# Reshaping a nanobody against a DUF1934 protein

The target was a DUF1934 domain-containing protein from Oscillospiraceae.

Target sequence: MEKQVFINIEGSHSGPEDSYSSQTNTQGVLRLLENGYELSYEEPDDELKGCVTTLLIEDGGLVTMTRDGAYTTQMVMERGQRHVCHYATPFGDMLLGIFAKKVESSVTEDGGELLLHYTIDVNADLASSNELKITVSGQ

Starting nanobody, numbered sequentially along the chain: EVQLVESGGGLVQAGGSLRLSCAASGSIKSYLAMGWYRQAPGKQRVVVASITNGGITDYSNSVKGRFTISRDNAKNTVYLQMNSLKPEDTAVYYCWLFSPKLVLYWGQGTQVTVSS

Predicted complex (target, then binder):
Amino acid sequence: MEKQVFINIEGSHSGPEDSYSSQTNTQGVLRLLENGYELSYEEPDDELKGCVTTLLIEDGGLVTMTRDGAYTTQMVMERGQRHVCHYATPFGDMLLGIFAKKVESSVTEDGGELLLHYTIDVNADLASSNELKITVSGQ
Amino acid sequence: EVQLVESGGGLVQAGGSLRLSCAASGSIKSYLAMGWYRQAPGKQRVVVASITNGGITDYSNSVKGRFTISRDNAKNTVYLQMNSLKPEDTAVYYCWLFSPKLVLYWGQGTQVTVSS
Repeated sequence: MEKQVFINIEGSHSGPEDSYSSQTNTQGVLRLLENGYELSYEEPDDELKGCVTTLLIEDGGLVTMTRDGAYTTQMVMERGQRHVCHYATPFGDMLLGIFAKKVESSVTEDGGELLLHYTIDVNADLASSNELKITVSGQ
Repeated sequence: EVQLVESGGGLVQAGGSLRLSCAASGSIKSYLAMGWYRQAPGKQRVVVASITNGGITDYSNSVKGRFTISRDNAKNTVYLQMNSLKPEDTAVYYCWLFSPKLVLYWGQGTQVTVSS
């Protein structure tokens, strides 16, 4: 079962010396899976034009964010755990550490919220703290 | 879009110094890291140095102790001070910027030639 949904994306990024926040509305597809939900949408941000983001929200609290475009990234978010993302570049792989402080979902087939609070390190050097709140509602 | 423009390359004798600059322009709200990579003739591209938004630096073993990366966040500019240059440092040096959305940008490069 899949539904067209409205998606509100509130994001914040905090580095040691800067911060910014954003809010974007878009539309996407919510799919009911055997062990969770899948949310897919085309990235509305010009920087990510042509990319599709897919959030696999598993019943056990694991969230996998895949961004598919010129490069494919896959960030695995599990509360309290550090997962490594291999970012392929023309000059070799960058290793990104994704540490999730918060992974909370109320998403059902009727919509809901996904709240992710995570840090990114670049080659083990802390680079940013991020909050992502995704609100899914019916059309 | 983010655009990166490198400058400061040139010809220098072994043991000399050069300072590279890279100015970032366009729709820049923040970045995770900036840095340099280089490509020598017939070789793969390799990372030279990086600096995070908060000032944490990292260097390849081949340049550690000789090169220093620094930044001016007010100008969105990163610098590479290259001391004790060797002929094996001869390469095109490219500036790169890694955005918070995990998009990598790089410039057109600047040639560094170190003669013996």

All structures and binding outcomes here were computed, not measured.

## The CDR loops and the surfaces around target Tyr87 and Glu47

Relative to the starting nanobody, p.Leu32Val + p.Leu102Val was predicted to bind worse. In CDR1, Val32 rested against target Ala127 just as leucine had. In CDR3, Leu102 had touched target Tyr87 and Leu96, whereas Val102 kept the packing and backbone hydrogen bond with Tyr87 but no longer reached Leu96. The shorter side chain may have left a hydrophobic patch underfilled, although neither replacement was tried alone.

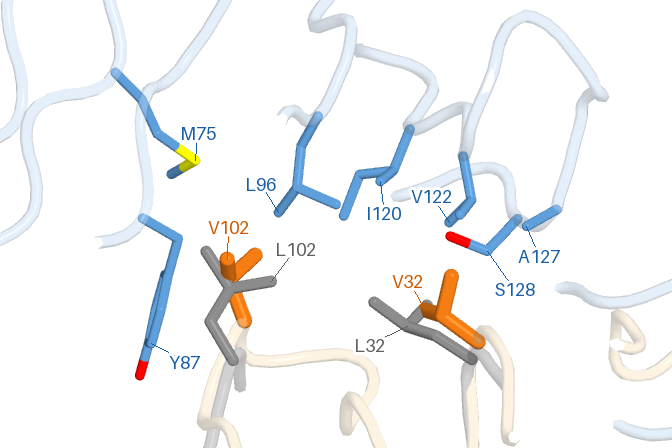
The replacements p.Leu32Val + p.Leu102Val, with old side chains in gray, new ones in orange and target residues, including Tyr87, Leu96 and Ala127, in blue. Only one of the repeated predictions is pictured each time, with dashes for its possible hydrogen bonds; only those that persist from model to model count as bonds in the text.

For predicted binding, p.Lys101Tyr + p.Leu104Asn was detrimental. Binder Lys101 had formed a salt bridge with target Asp45, which tyrosine exchanged for a hydrogen bond. Further along CDR3, Leu104 had lain against target Thr89 and Phe91, while asparagine only grazed the surface. Losing either the charge pair or the nonpolar packing could have been costly.

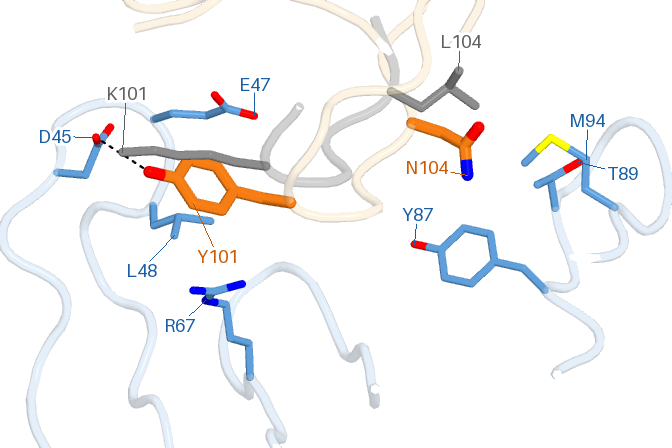
The replacements p.Lys101Tyr + p.Leu104Asn near target Asp45, Glu47, Tyr87 and Thr89.

Next came p.Lys29Arg + p.Leu104Phe, which left predicted binding about the same. Binder Phe104 spread across target Tyr87, Thr89, Pro90, Phe91 and Met94 and added a backbone hydrogen bond to Tyr87. In CDR1, however, Arg29 only brushed target Tyr20, where lysine had made steady contact. The starting nanobody remained the running best.

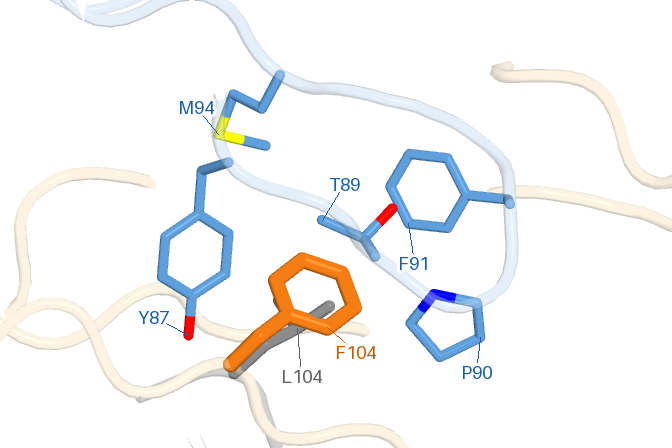
The replacement p.Leu104Phe beside target Tyr87, Thr89, Pro90, Phe91 and Met94.

For p.Ala33Gln + p.Asn53Ser, the computed call was no real difference. Gln33 in CDR1 reached target Val122, whereas alanine had lacked a consistent partner. Position 53 in CDR2 skimmed the target with either side chain, so these replacements seemed to alter only the fringe of the interface.

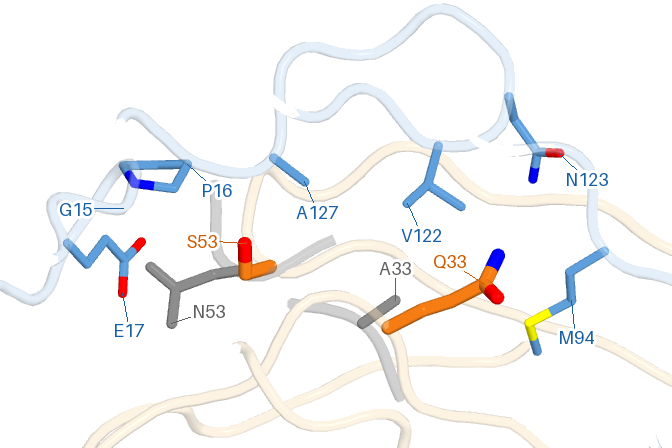
The replacements p.Ala33Gln + p.Asn53Ser near target Pro16, Val122 and Ala127.

With p.Lys101Phe + p.Val103Trp, modelled binding deteriorated. Binder Val103 had touched target Glu47, while tryptophan covered a broader area that included Leu48, Arg67 and Tyr71. But Phe101 could not keep the salt bridge to target Asp45. Binder Val47 and Trp96 also lost contact with target Phe91, and Leu102 lost its packing against target Tyr87. The two bulky rings may have won local contacts at the expense of the wider fit.

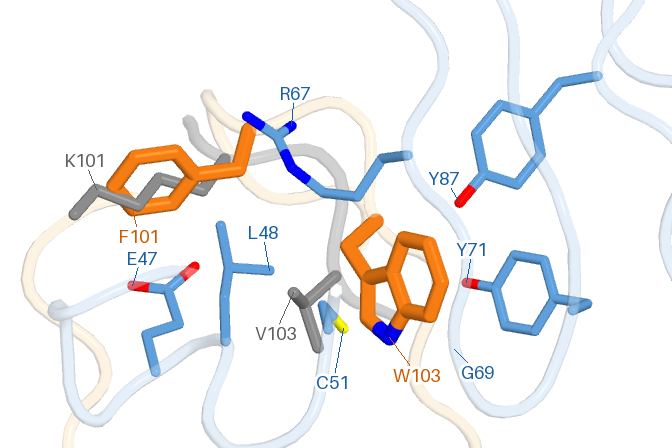
The replacements p.Lys101Phe + p.Val103Trp among target Glu47, Leu48, Arg67 and Tyr71.

Relative to the running best, still the starting nanobody, p.Asn53Tyr + p.Leu102Tyr was expected to bind worse. Binder Tyr53 settled against target Pro16 and Glu17, which asparagine had only grazed, while framework Asn73 lost its hydrogen bond to that glutamate. Tyr102 kept its backbone hydrogen bond but traded packing with target Tyr87 and Leu96 for Ile120. A large ring with a polar tip may have suited this patch less than leucine did.

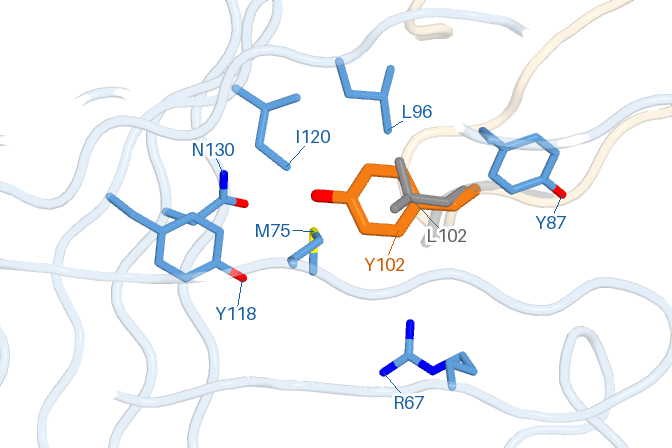
The replacement p.Leu102Tyr near target Met75, Tyr87, Leu96 and Ile120.

## The middle of CDR3

The pair p.Phe98Leu + p.Pro100Val was beneficial for predicted binding and became the running best. Leu98 kept phenylalanine's contacts with target Tyr87 and Leu96 but gave up Met94. Val100 kept proline's contact with target His13 but gave up Tyr20. The new contacts appeared elsewhere, as binder Leu104 gained packing and a backbone hydrogen bond with target Tyr87. Less bulk at 98, a freer backbone at 100, or both may have let the loop settle differently.

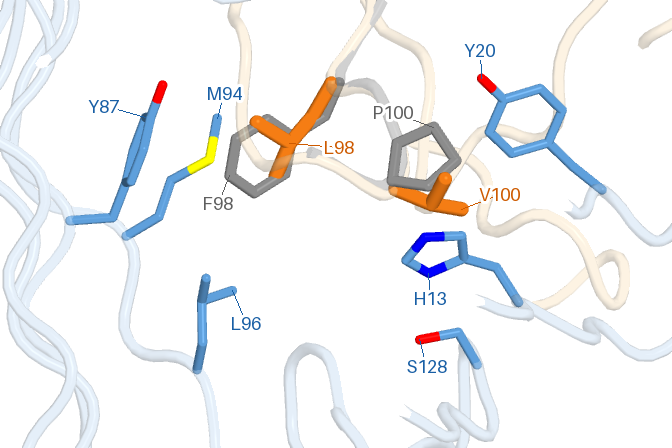
The replacements p.Phe98Leu + p.Pro100Val with target His13, Tyr20, Tyr87, Met94 and Leu96.

Consider p.Val100Pro + p.Lys101Arg, which made little difference to predicted binding and was not kept. The restored proline touched target His13, as valine had. Arg101 preserved lysine's salt bridge with target Asp45, added another with Glu43 and made a backbone hydrogen bond to Arg67. It also brought its positive charge close to that target arginine, which may have offset the gains.

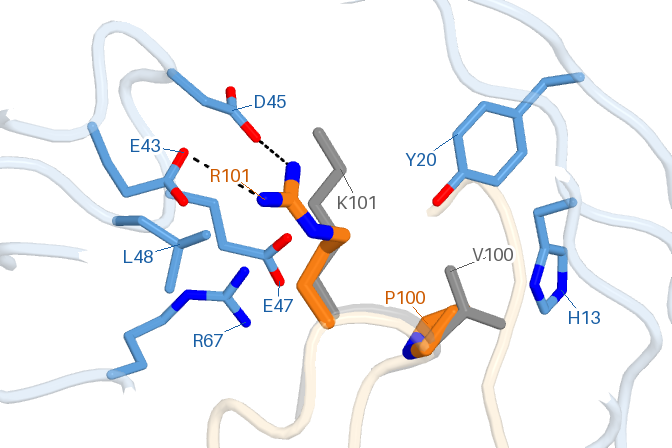
The replacements p.Val100Pro + p.Lys101Arg with target His13, Glu43, Asp45 and Arg67.

For p.Leu98Phe + p.Leu102Ser, the predicted call was far worse. Binder Phe98 recovered its contact with target Met94. Ser102 retained the backbone hydrogen bond to target Tyr87 but lost all of leucine's packing against Met75, Tyr87 and Leu96. A small polar side chain probably left this hydrophobic patch poorly covered, though undoing the replacement at 98 may also have contributed.

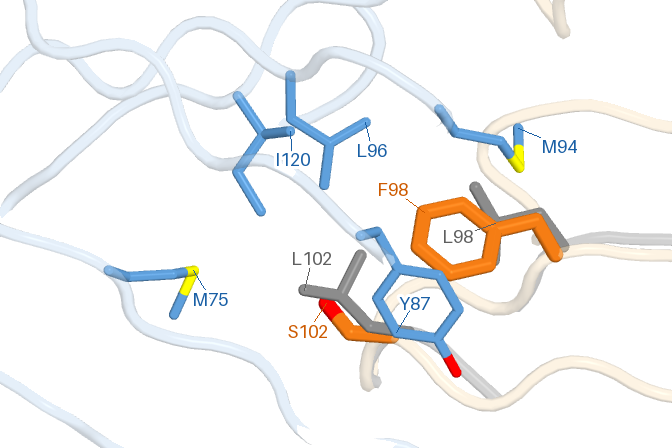
The replacements p.Leu98Phe + p.Leu102Ser near target Met75, Tyr87, Met94 and Leu96.

## The loops facing target Asp18, Glu47 and Asp125

With p.Tyr31His + p.Val103Phe, computed binding stayed essentially unchanged. Tyr31 in CDR1 had hardly reached target Asp18, and histidine found no lasting partner. Binder Phe103 touched target Glu47 and Leu48 just as valine had, so the larger side chain picked up no new partner either.

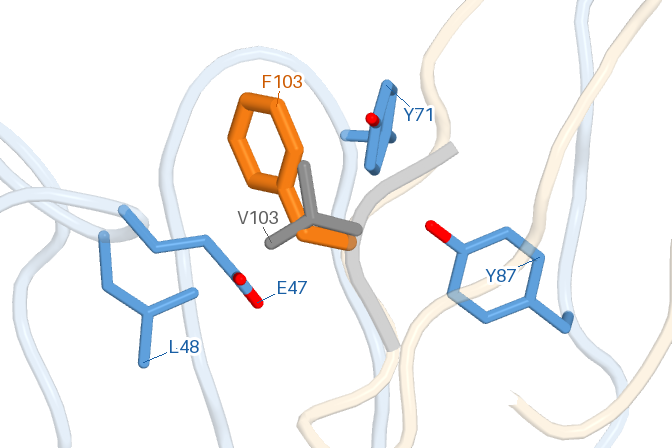
The replacement p.Val103Phe beside target Glu47, Leu48 and Tyr71.

Relative to the running best, p.Ser30Arg + p.Ile56Val was predicted to bind about the same. Ser30 in CDR1 had hydrogen-bonded to target Asp18. Arginine formed a salt bridge there, touched target Tyr20 and bonded to the backbone of Ser19. In CDR2, Val56 preserved isoleucine's contact with target Asp125. The contacts did not explain why the added interactions brought no benefit.

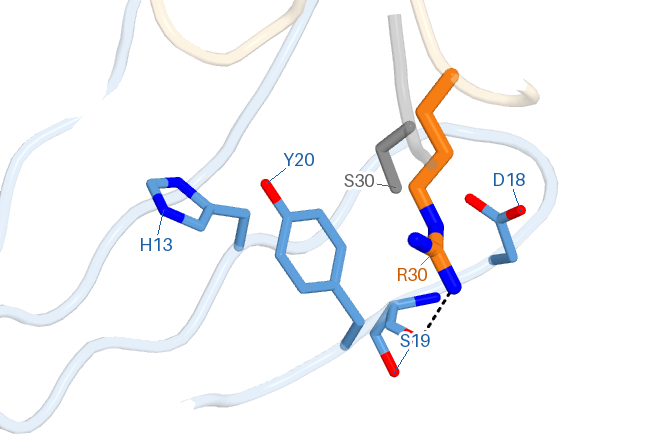
The replacement p.Ser30Arg near target Asp18, Ser19 and Tyr20.

For modelled binding, p.Lys29Arg + p.Ile56Lys was neutral. Binder Lys29 only grazed target Asp18 in the running best, while arginine leaned against Tyr20. Lys56 touched target Asp125 as isoleucine had, without forming a salt bridge. Placing opposite charges near each other was not enough to pair them.

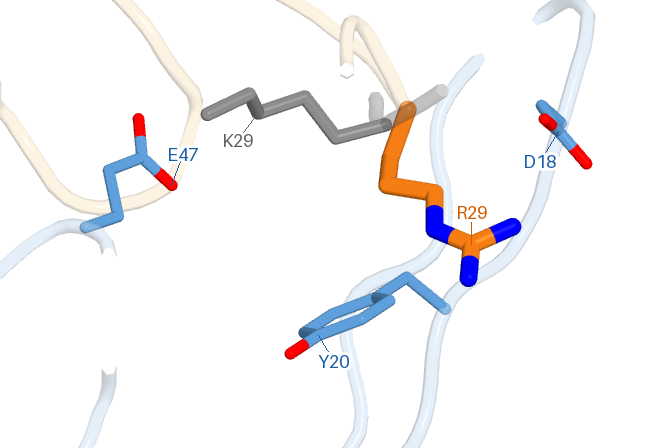
The replacement p.Lys29Arg with target Asp18, Tyr20 and Glu47.

Then there was p.Gly54Ser + p.Tyr105Phe, which did not appreciably change predicted binding. In CDR2, glycine had only skimmed target Pro16, while serine hydrogen-bonded to Asp125. In CDR3, Phe105 stayed against target Glu47 but lacked tyrosine's hydrogen bond to it. The gain and loss may have cancelled, or both may have been minor. The running best still carried only p.Phe98Leu + p.Pro100Val.

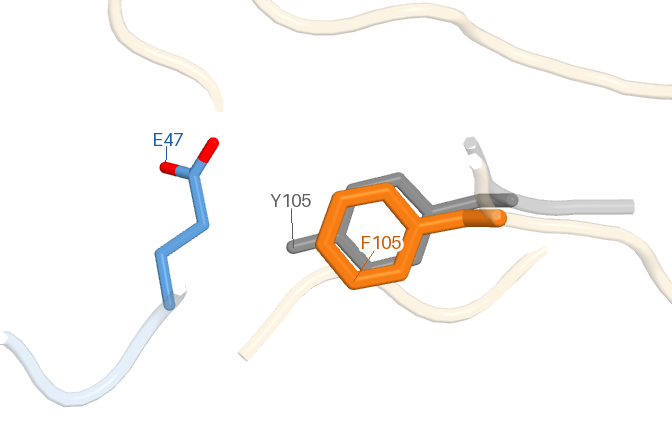
The replacement p.Tyr105Phe beside target Glu47.

For p.Ser30Val + p.Lys101Arg, the computed call was better, and both replacements were carried forward. Val30 exchanged serine's hydrogen bond for packing along target Asp18, Ser19 and Tyr20. Arg101 again bridged target Glu43 as well as Asp45 and made a backbone hydrogen bond to Arg67, this time without the close approach of like charges. Binder Asn53 moved its hydrogen bond from target Asp18 to the backbone of Ala127, but that had also happened in neutral designs. Because Arg101 had earlier been part of a neutral pair, and Val30 was never tried alone, neither could take sole credit.

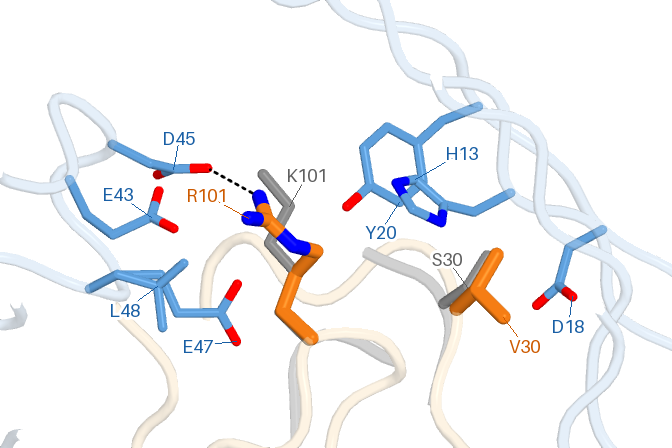
The replacements p.Ser30Val + p.Lys101Arg with target Asp18, Tyr20, Glu43 and Asp45.

With p.Gly54Arg + p.Ser99Lys, predicted binding improved over the new running best, and the pair was kept. Binder Arg54 lay against target Pro16 and Asp125, which glycine had scarcely reached, and hydrogen-bonded to the backbone of Leu126. In CDR3, Lys99 replaced serine's hydrogen bond to target Glu47 with packing and a salt bridge. Together, these long, positively charged side chains apparently outweighed two losses: the salt bridge from framework Lys75 to target Glu17, and the backbone hydrogen bond from binder Leu104 to target Tyr87.

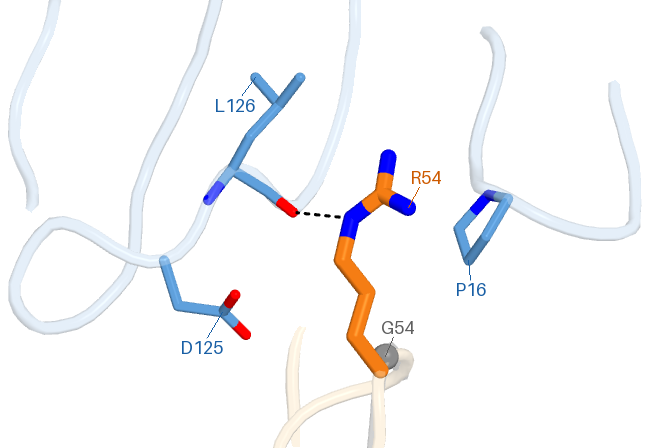
The replacement p.Gly54Arg near target Pro16, Asp125 and Leu126.

## The whole interface

The overall best design carried p.Ser30Val + p.Gly54Arg + p.Phe98Leu + p.Ser99Lys + p.Pro100Val + p.Lys101Arg. It was predicted to bind far better than the starting nanobody, with a confidently modelled interface.

Final sequence: EVQLVESGGGLVQAGGSLRLSCAASGSIKVYLAMGWYRQAPGKQRVVVASITNRGITDYSNSVKGRFTISRDNAKNTVYLQMNSLKPEDTAVYYCWLLKVRLVLYWGQGTQVTVSS

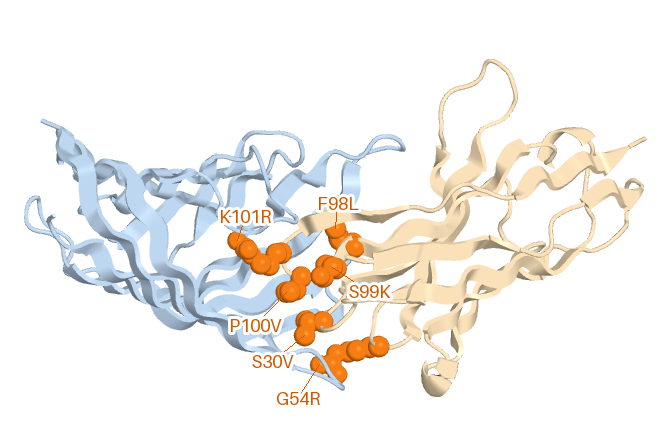
The final complex, with the target in pale blue, the binder in pale orange and side chains that differ from the start as orange spheres.

The predictions favored a CDR3 that served two kinds of target surface. Leucines at 98, 102 and 104 covered the hydrophobic region around target Tyr87, Phe91 and Leu96, supported by binder Trp96 and framework Tyr37, Arg45, Val47 and Trp106. Lys99 and Arg101 met the acidic cluster of target Glu43, Asp45 and Glu47. The favored design also placed compact valines at 30 and 100 against target Tyr20, and a long Arg54 between target Pro16 and Asp125. All replacements came in pairs, so these individual preferences remain inferences.

The predictions argued most consistently against replacing binder Leu102, since designs with valine, tyrosine or serine there all fared worse. They also disfavored both designs that swapped the positive charge at 101 for an aromatic ring. Extra contacts alone were no guarantee of improvement: the predictions favored keeping the hydrophobic patch snugly covered and the acidic cluster paired with positive charge.